# Designing a Binder for a Bacterial tRNA Deacylase

Some target sites ask one thing of a binder; this one asks several at once. The target is the Cys-tRNA(Pro)/Cys-tRNA(Cys) deacylase from Bacteria, an enzyme that removes cysteine wrongly attached to tRNA. Its site has a greasy floor, with M84, V90, L98 and V101 among the residues there. Around it stand charged groups of both signs: R25, K87 and R155 are positive, while E31 and D134 are negative. Strands and loops also expose backbone that can hydrogen-bond. A binder must therefore bury oily surface, match charges and satisfy polar backbone, all with one small fold.

Our binder is a minibinder of 69 residues. Each round tried one or more substitutions on the working design, meaning the best version so far. Both the structures and the verdicts on binding were computed from predicted complexes; nothing here was measured in a laboratory.

Target sequence: MTPGIKSAKKAGIKYEILTYDHDPRTTAYGEEAAEKLGLDPERVFKTLVAEVDGSTLVVCVIPVSRMLDLKMVAKTLKAKRAVMADKNNVQRTTGYVLGGVSPLGQKKRLQTLVDSSALDHESILVSAGRRGMDIALAPRDLAKLTTGTFVDIAR

Starting binder sequence: DDLDEDFDSDDPRARRAWRDFVRVLRRFLGGDRLSREQQEWLRRRFRRLMRRDPDLDAQEILNRLFDMR

## The first helix and the edge of the second

Round 1 tried F28W/E37L. According to the prediction, F28W/E37L made the binder far worse at holding the target, so the starting design remained the working design. Binder F28, on helix 1, had packed against target A85, D86, K87 and L98, while its backbone paired with that of K87. Binder E37, on helix 2, had lain against target R25. The altered complex had no reliable modelled placement, so its new contacts are unknown. One inference is that leucine at 37 gave up a negative charge suited to R25, but the two changes cannot be separated.

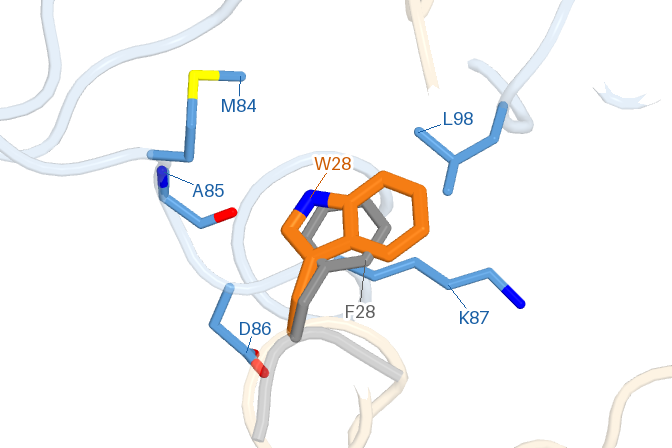
Close-up of F28W near target M84, A85, D86, K87 and L98, with the old side chain gray, the new one orange and the target's residues blue. Here and below, any dashes link polar atoms that lie close in one sampled model; the text goes by what most predictions agree on, which may be fewer bonds.

## The C-terminal tail

Round 2 combined E37Y/R45K/M68T/R69L. Introduce E37Y/R45K/M68T/R69L and what you get is a large predicted decline in binding; the working design was kept. The last two binder residues had been busy. M68 packed among target L48, V49, V90, L98 and V101, and R69 formed a salt bridge with target D134. On helix 2, binder R45 had a salt bridge with target E31. The model gave no trustworthy placement for the new version. Leucine at 69 cannot carry the charge that D134 had been paired with, a likely cost, though four changes share the result.

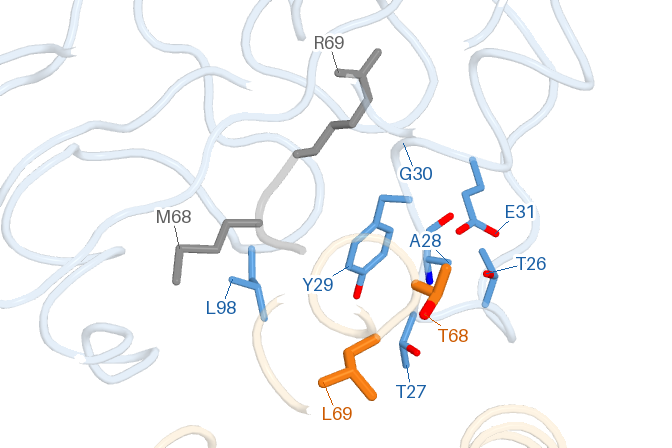
Close-up of R69L and M68T, laid onto the earlier design's pose, with target T26, T27, A28, Y29, G30, E31 and L98.

Round 3 turned to F66T/R69S. With F66T/R69S installed, the binder was predicted to prove far inferior, and the working design did not change. In that design, binder F66 packed on target T27. Binder R69 lay against Y29, G30, G99 and S127, bonded to the backbone of F45 through its side chain, and paired with T47 through its own backbone. No dependable pose emerged for the pair of substitutions. Serine is short and uncharged, so it probably could not replace arginine's reach or its salt bridge with D134; the share owed to F66T is unknown.

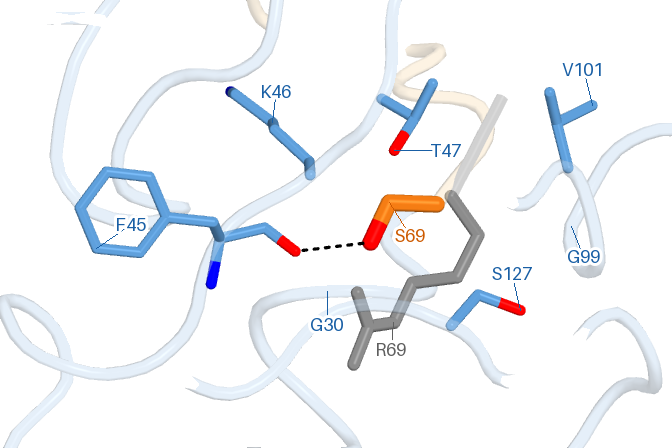
Close-up of R69S with target G30, F45, K46, T47, G99, V101 and S127.

Round 4 was a single substitution, M68Q. According to the prediction, M68Q made the binder worse at holding the target, and it was not carried forward. Methionine had offered the target's greasy floor a flexible, oily side chain, while the backbone at 68 paired with target G99 and V101. Glutamine is of similar length but polar. Since the model could not place this version with confidence, the contacts do not show what went wrong.

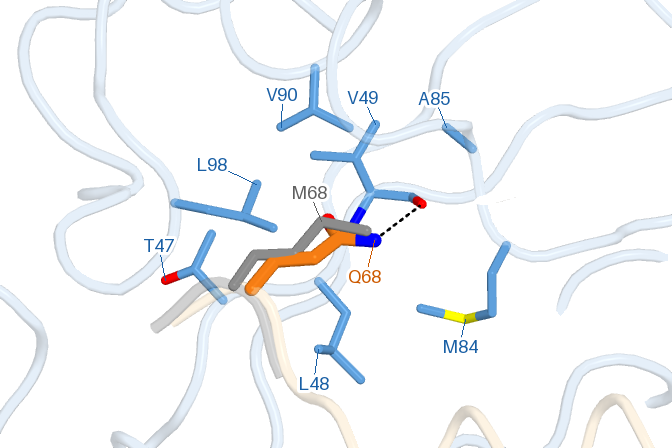
Close-up of M68Q with target T47, L48, V49, M84, A85, V90 and L98.

Round 5 joined Q38F/E60D/D67N/R69K. Introduce Q38F/E60D/D67N/R69K and what you get is a steep decline in predicted binding, so the working design stood. Each position had a polar job: binder Q38 hydrogen-bonded to the backbone of target P24, E60 formed a salt bridge with R155, D67 bonded to the backbone of Y29 and G30, and R69 paired with D134. The new arrangement was left unresolved. Phenylalanine at 38 cannot make a side-chain hydrogen bond, which may have contributed, but no single substitution can be blamed.

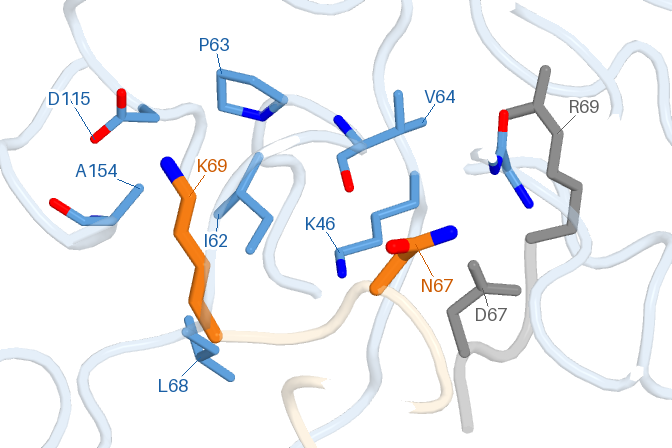
Close-up of R69K and D67N, laid onto the earlier design's pose, with target G30, E31, K46, I62, P63, V64, L68, D115 and A154.

## The third helix

Round 6 tested Q59W/F66L. With Q59W/F66L installed, the binder was expected to prove far inferior; neither substitution was kept. Binder Q59, on helix 3, had packed on target V83 while its side chain bonded to the backbone of M84. F66, just past the helix, had touched T27. The model offered no firm placement afterward. Tryptophan is much bulkier than glutamine and less suited to that polar contact, a plausible reason for trouble, with F66L's part unresolved.

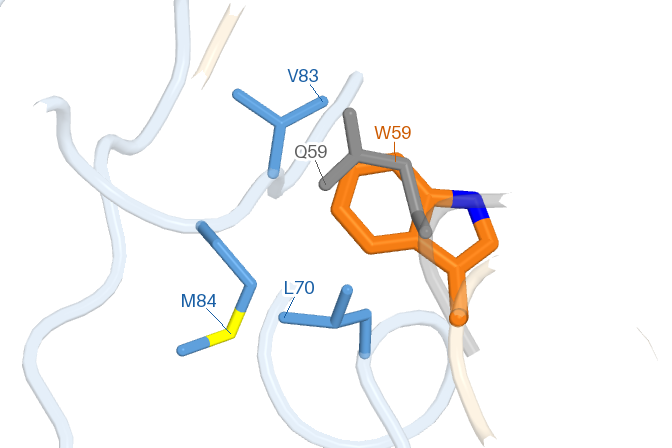
Close-up of Q59W with target L70, V83 and M84.

Round 7 moved along the same helix with N63S/R64Y. According to the prediction, N63S/R64Y made the binder far better at holding the target, and this version became the working design. Before, the side chain of binder N63 bonded to the backbone of target L68, and R64 packed on M67. Afterward, S63 kept the L68 bond, and the binder's backbone there gained a hydrogen bond to K46. Y64 lay against both R66 and M67. Tyrosine brings a broad, uncharged aromatic surface in place of a positive charge near R66, which may have helped. The two substitutions arrived together, so neither can claim the gain.

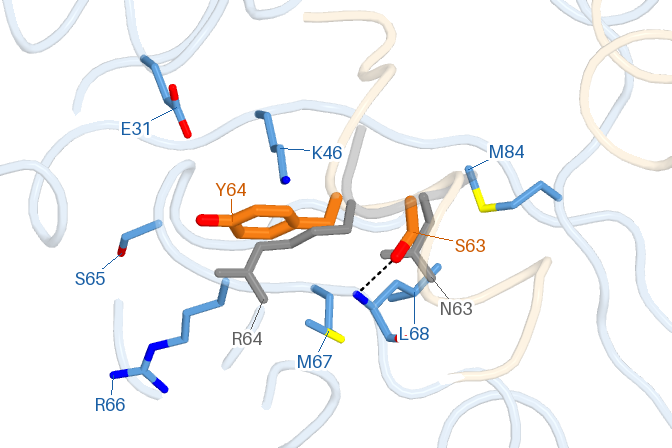
Close-up of N63S and R64Y with target E31, K46, S65, R66, M67, L68 and M84.

## Where the second helix meets the tail

Round 8 paired E37D/M68Q. Introduce E37D/M68Q and what you get is essentially no shift in predicted binding, so the working design stayed in place. Aspartate, one carbon shorter than glutamate, made only a faint contact with target R25. Q68 still lay against L48, V90, L98 and V101, and its side chain bonded to the backbone of V49, where methionine had only packed. The backbone pairing with G99 and V101 survived. Glutamine's polar end may have repaid some of the oily contact it replaced.

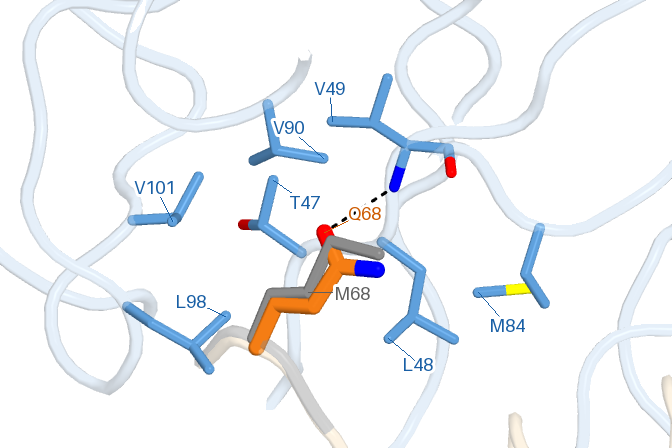
Close-up of M68Q with target T47, L48, V49, M84, V90, L98 and V101.

Round 9 tried E37R/R45M. With E37R/R45M installed, the binder was predicted to prove inferior, and the working design was retained. R37 did bond to the backbone of target R25, but it also set one positive charge near another. M45 lost the salt bridge with target E31 and found no steady replacement. Poorer charge matching is the natural inference for the pair, without saying which substitution cost more.

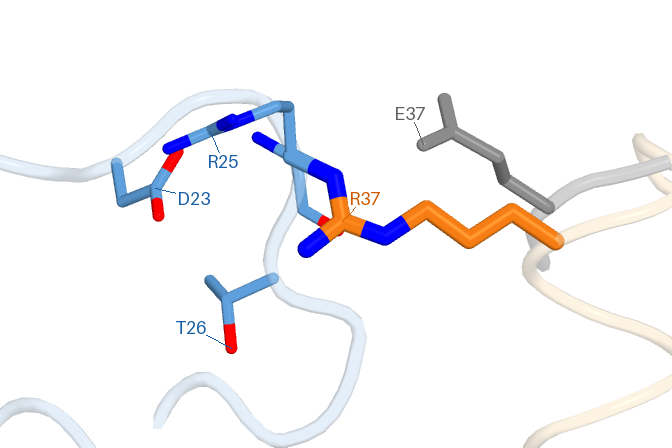
Close-up of E37R with target D23, R25 and T26.

Round 10 returned to helix 1 and helix 3 with F28W/S63M. According to the prediction, F28W/S63M made the binder worse at holding the target, and the working design was unchanged. W28 kept its backbone pairing with target K87 and its packing on K87 and L98, but no longer packed on D86. M63 spread over M67, L68, L70 and M84, yet both hydrogen bonds made at S63 were gone. Farther off, binder R45 lost its salt bridge with E31. The extra oily contact may not have paid for the lost polar ones, though the two substitutions remain entangled.

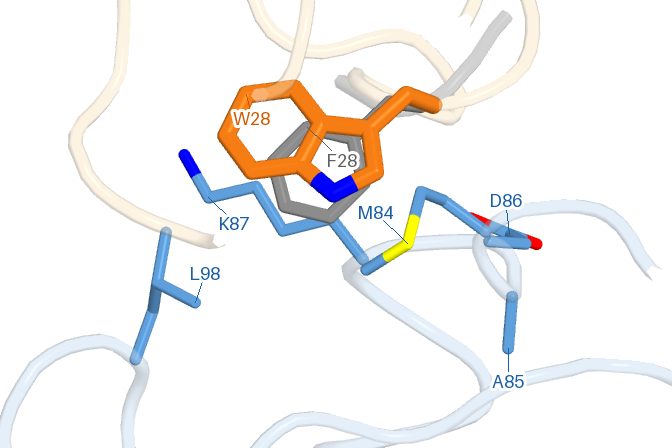
Close-up of F28W with target M84, A85, D86, K87 and L98.

Round 11 brought W41Y/D53R/Q59E/M68Q. Introduce W41Y/D53R/Q59E/M68Q and what you get is a predicted improvement in binding; all four substitutions entered the working design. On helix 2, W41 had made only weak contact with the target, whereas Y41 hydrogen-bonded to T26. E59 kept the packing on L70 and V83 and the bond to M84's backbone that Q59 had made. Q68 again exchanged packing on V49 for a bond to its backbone. R53 sat near the like charge of target R155, while neighboring binder D55 gained a salt bridge with R155. Tyrosine's hydroxyl suits a polar partner such as T26, a possible source of gain, but the credit belongs to the group.

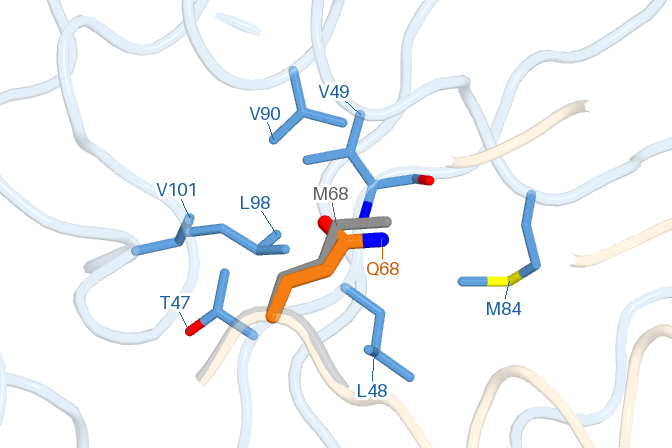
Close-up of M68Q with target T47, L48, V49, M84, V90, L98 and V101.

## The greasy floor, from tail and first helix

Round 12 tested E59Q/Q68F. With E59Q/Q68F installed, the binder was predicted to prove inferior, so the working design held. Q59 made the same contacts as E59. F68 packed more widely, adding target T47, V49 and M84, but lost the side-chain bond to V49's backbone and the backbone pairing with V101. Phenylalanine is larger and cannot hydrogen-bond through its side chain, so its added greasy contact may have come at too high a polar price. The combination prevents a firm verdict.

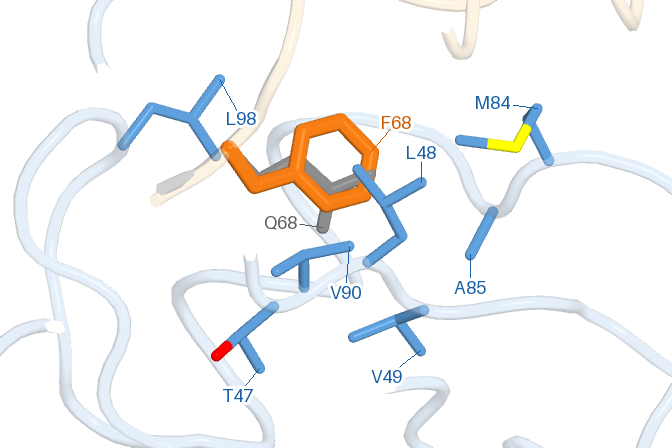
Close-up of Q68F with target T47, L48, V49, M84, A85, V90 and L98.

Round 13 made one substitution, F28N. According to the prediction, F28N made the binder far worse at holding the target, and phenylalanine stayed in the working design. N28 kept the backbone pairing with target K87 and added a side-chain bond to the backbone of A85. What vanished was the packing on D86, K87 and L98. A small polar side chain probably cannot replace the aromatic surface that had covered them.

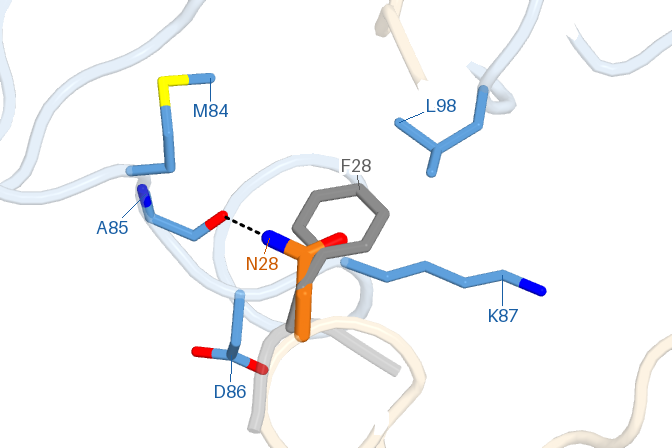
Close-up of F28N with target M84, A85, D86, K87 and L98.

## Beyond the contacts, and the arginine at the rim

Round 14 tried R48E, on helix 2. Introduce R48E and what you get is a predicted improvement in binding, and the new version became the working design. Neither arginine nor glutamate at 48 had a steady contact with the target. The one gain listed nearby was binder Y41 packing on target T27. That does not readily explain the result, so the cause is best left open.

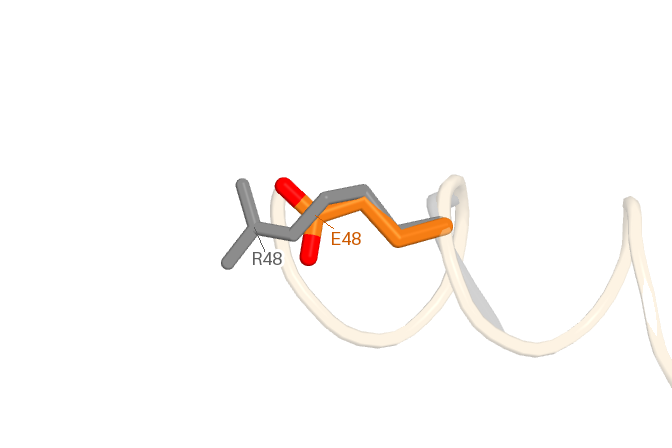
Close-up of R48E, with no target residue close enough to be drawn.

Round 15 combined R53M/D55E/L62W/Y64N. With R53M/D55E/L62W/Y64N installed, the binder was predicted to prove far inferior, and none of the four was adopted. Binder D55 had held its salt bridge with target R155, L62 had packed on M84, and Y64 on S65 and M67. The model could not settle the new complex. Asparagine lacks tyrosine's aromatic surface, a plausible loss, but four simultaneous changes hide the individual effects.

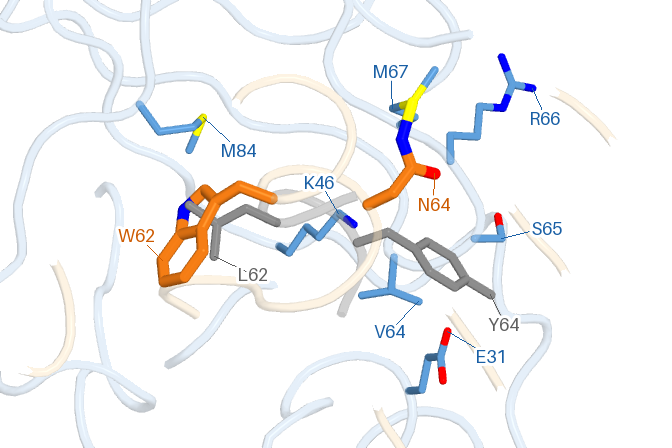
Close-up of Y64N and L62W with target E31, K46, V64, S65, R66, M67 and M84.

Round 16 tested E60D alone. According to the prediction, E60D made the binder far worse at holding the target, and the working design kept glutamate. D60 retained the salt bridge with target R155 but lost the packing on M67 and R155. Elsewhere, binder D55 lost its own salt bridge with R155, and S63 its bond to L68's backbone. Aspartate has the same charge on a shorter side chain, so the likely inference is that length mattered here as well as charge.

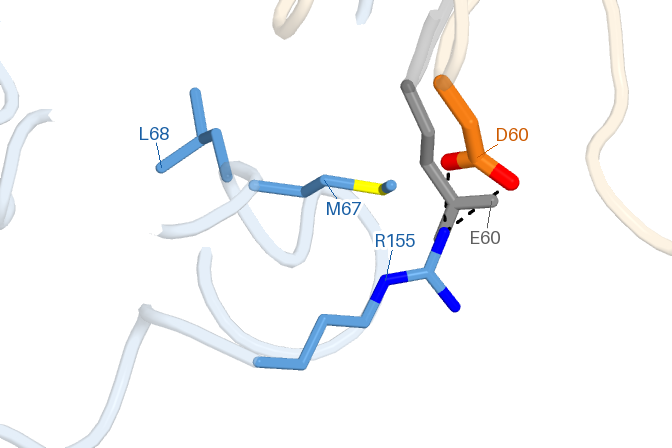
Close-up of E60D with target M67, L68 and R155.

The best design overall was therefore the one set in round 14, predicted to be far better than the start. It carries W41Y, R48E, D53R, Q59E, N63S, R64Y and M68Q.

Final binder sequence: DDLDEDFDSDDPRARRAWRDFVRVLRRFLGGDRLSREQQEYLRRRFRELMRRRPDLDAEEILSYLFDQR

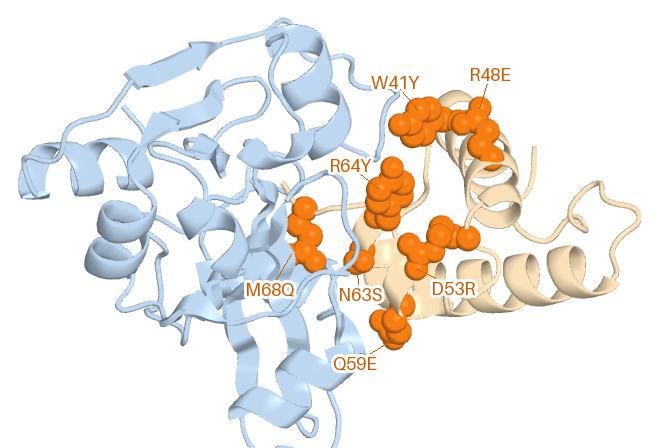
The whole final complex, with the target pale blue, the binder pale orange and the side chains that differ from the start shown as orange spheres.

## What this target wants from a binder

The predictions favor an aromatic anchor at binder position 28, facing target D86, K87 and L98. Phenylalanine served best: asparagine was far worse by itself, and tryptophan appeared only in losing combinations. They also favor glutamate at 60, where it can both pair with R155 and pack beside it; the shorter aspartate was not enough.

On helix 3, a small polar residue at 63 and tyrosine at 64 did well together. Position 59 favors a side chain that can bond to M84's backbone, and glutamine and glutamate made the same contacts. At 41, tyrosine can meet T26, though its benefit was never isolated.

The tail needs both polar and oily character. Glutamine at 68 depended on its setting: worse alone in the starting design, about neutral alongside E37D later, and part of a winning group after that. Phenylalanine there came with a loss. Arginine at 69 is the cautious choice opposite D134, since leucine, serine and lysine all appeared in losing combinations. On helix 2, arginine at 45 suits E31, and an acidic residue at 37 suits R25 better than another positive charge, though these lessons too come from combined changes.

Avoid, then, trading matched charges or backbone hydrogen bonds for bulk alone, and avoid polar replacements where an aromatic side chain covers the surface. Leave room for surprises as well: glutamate at 48 was predicted to help without touching the target.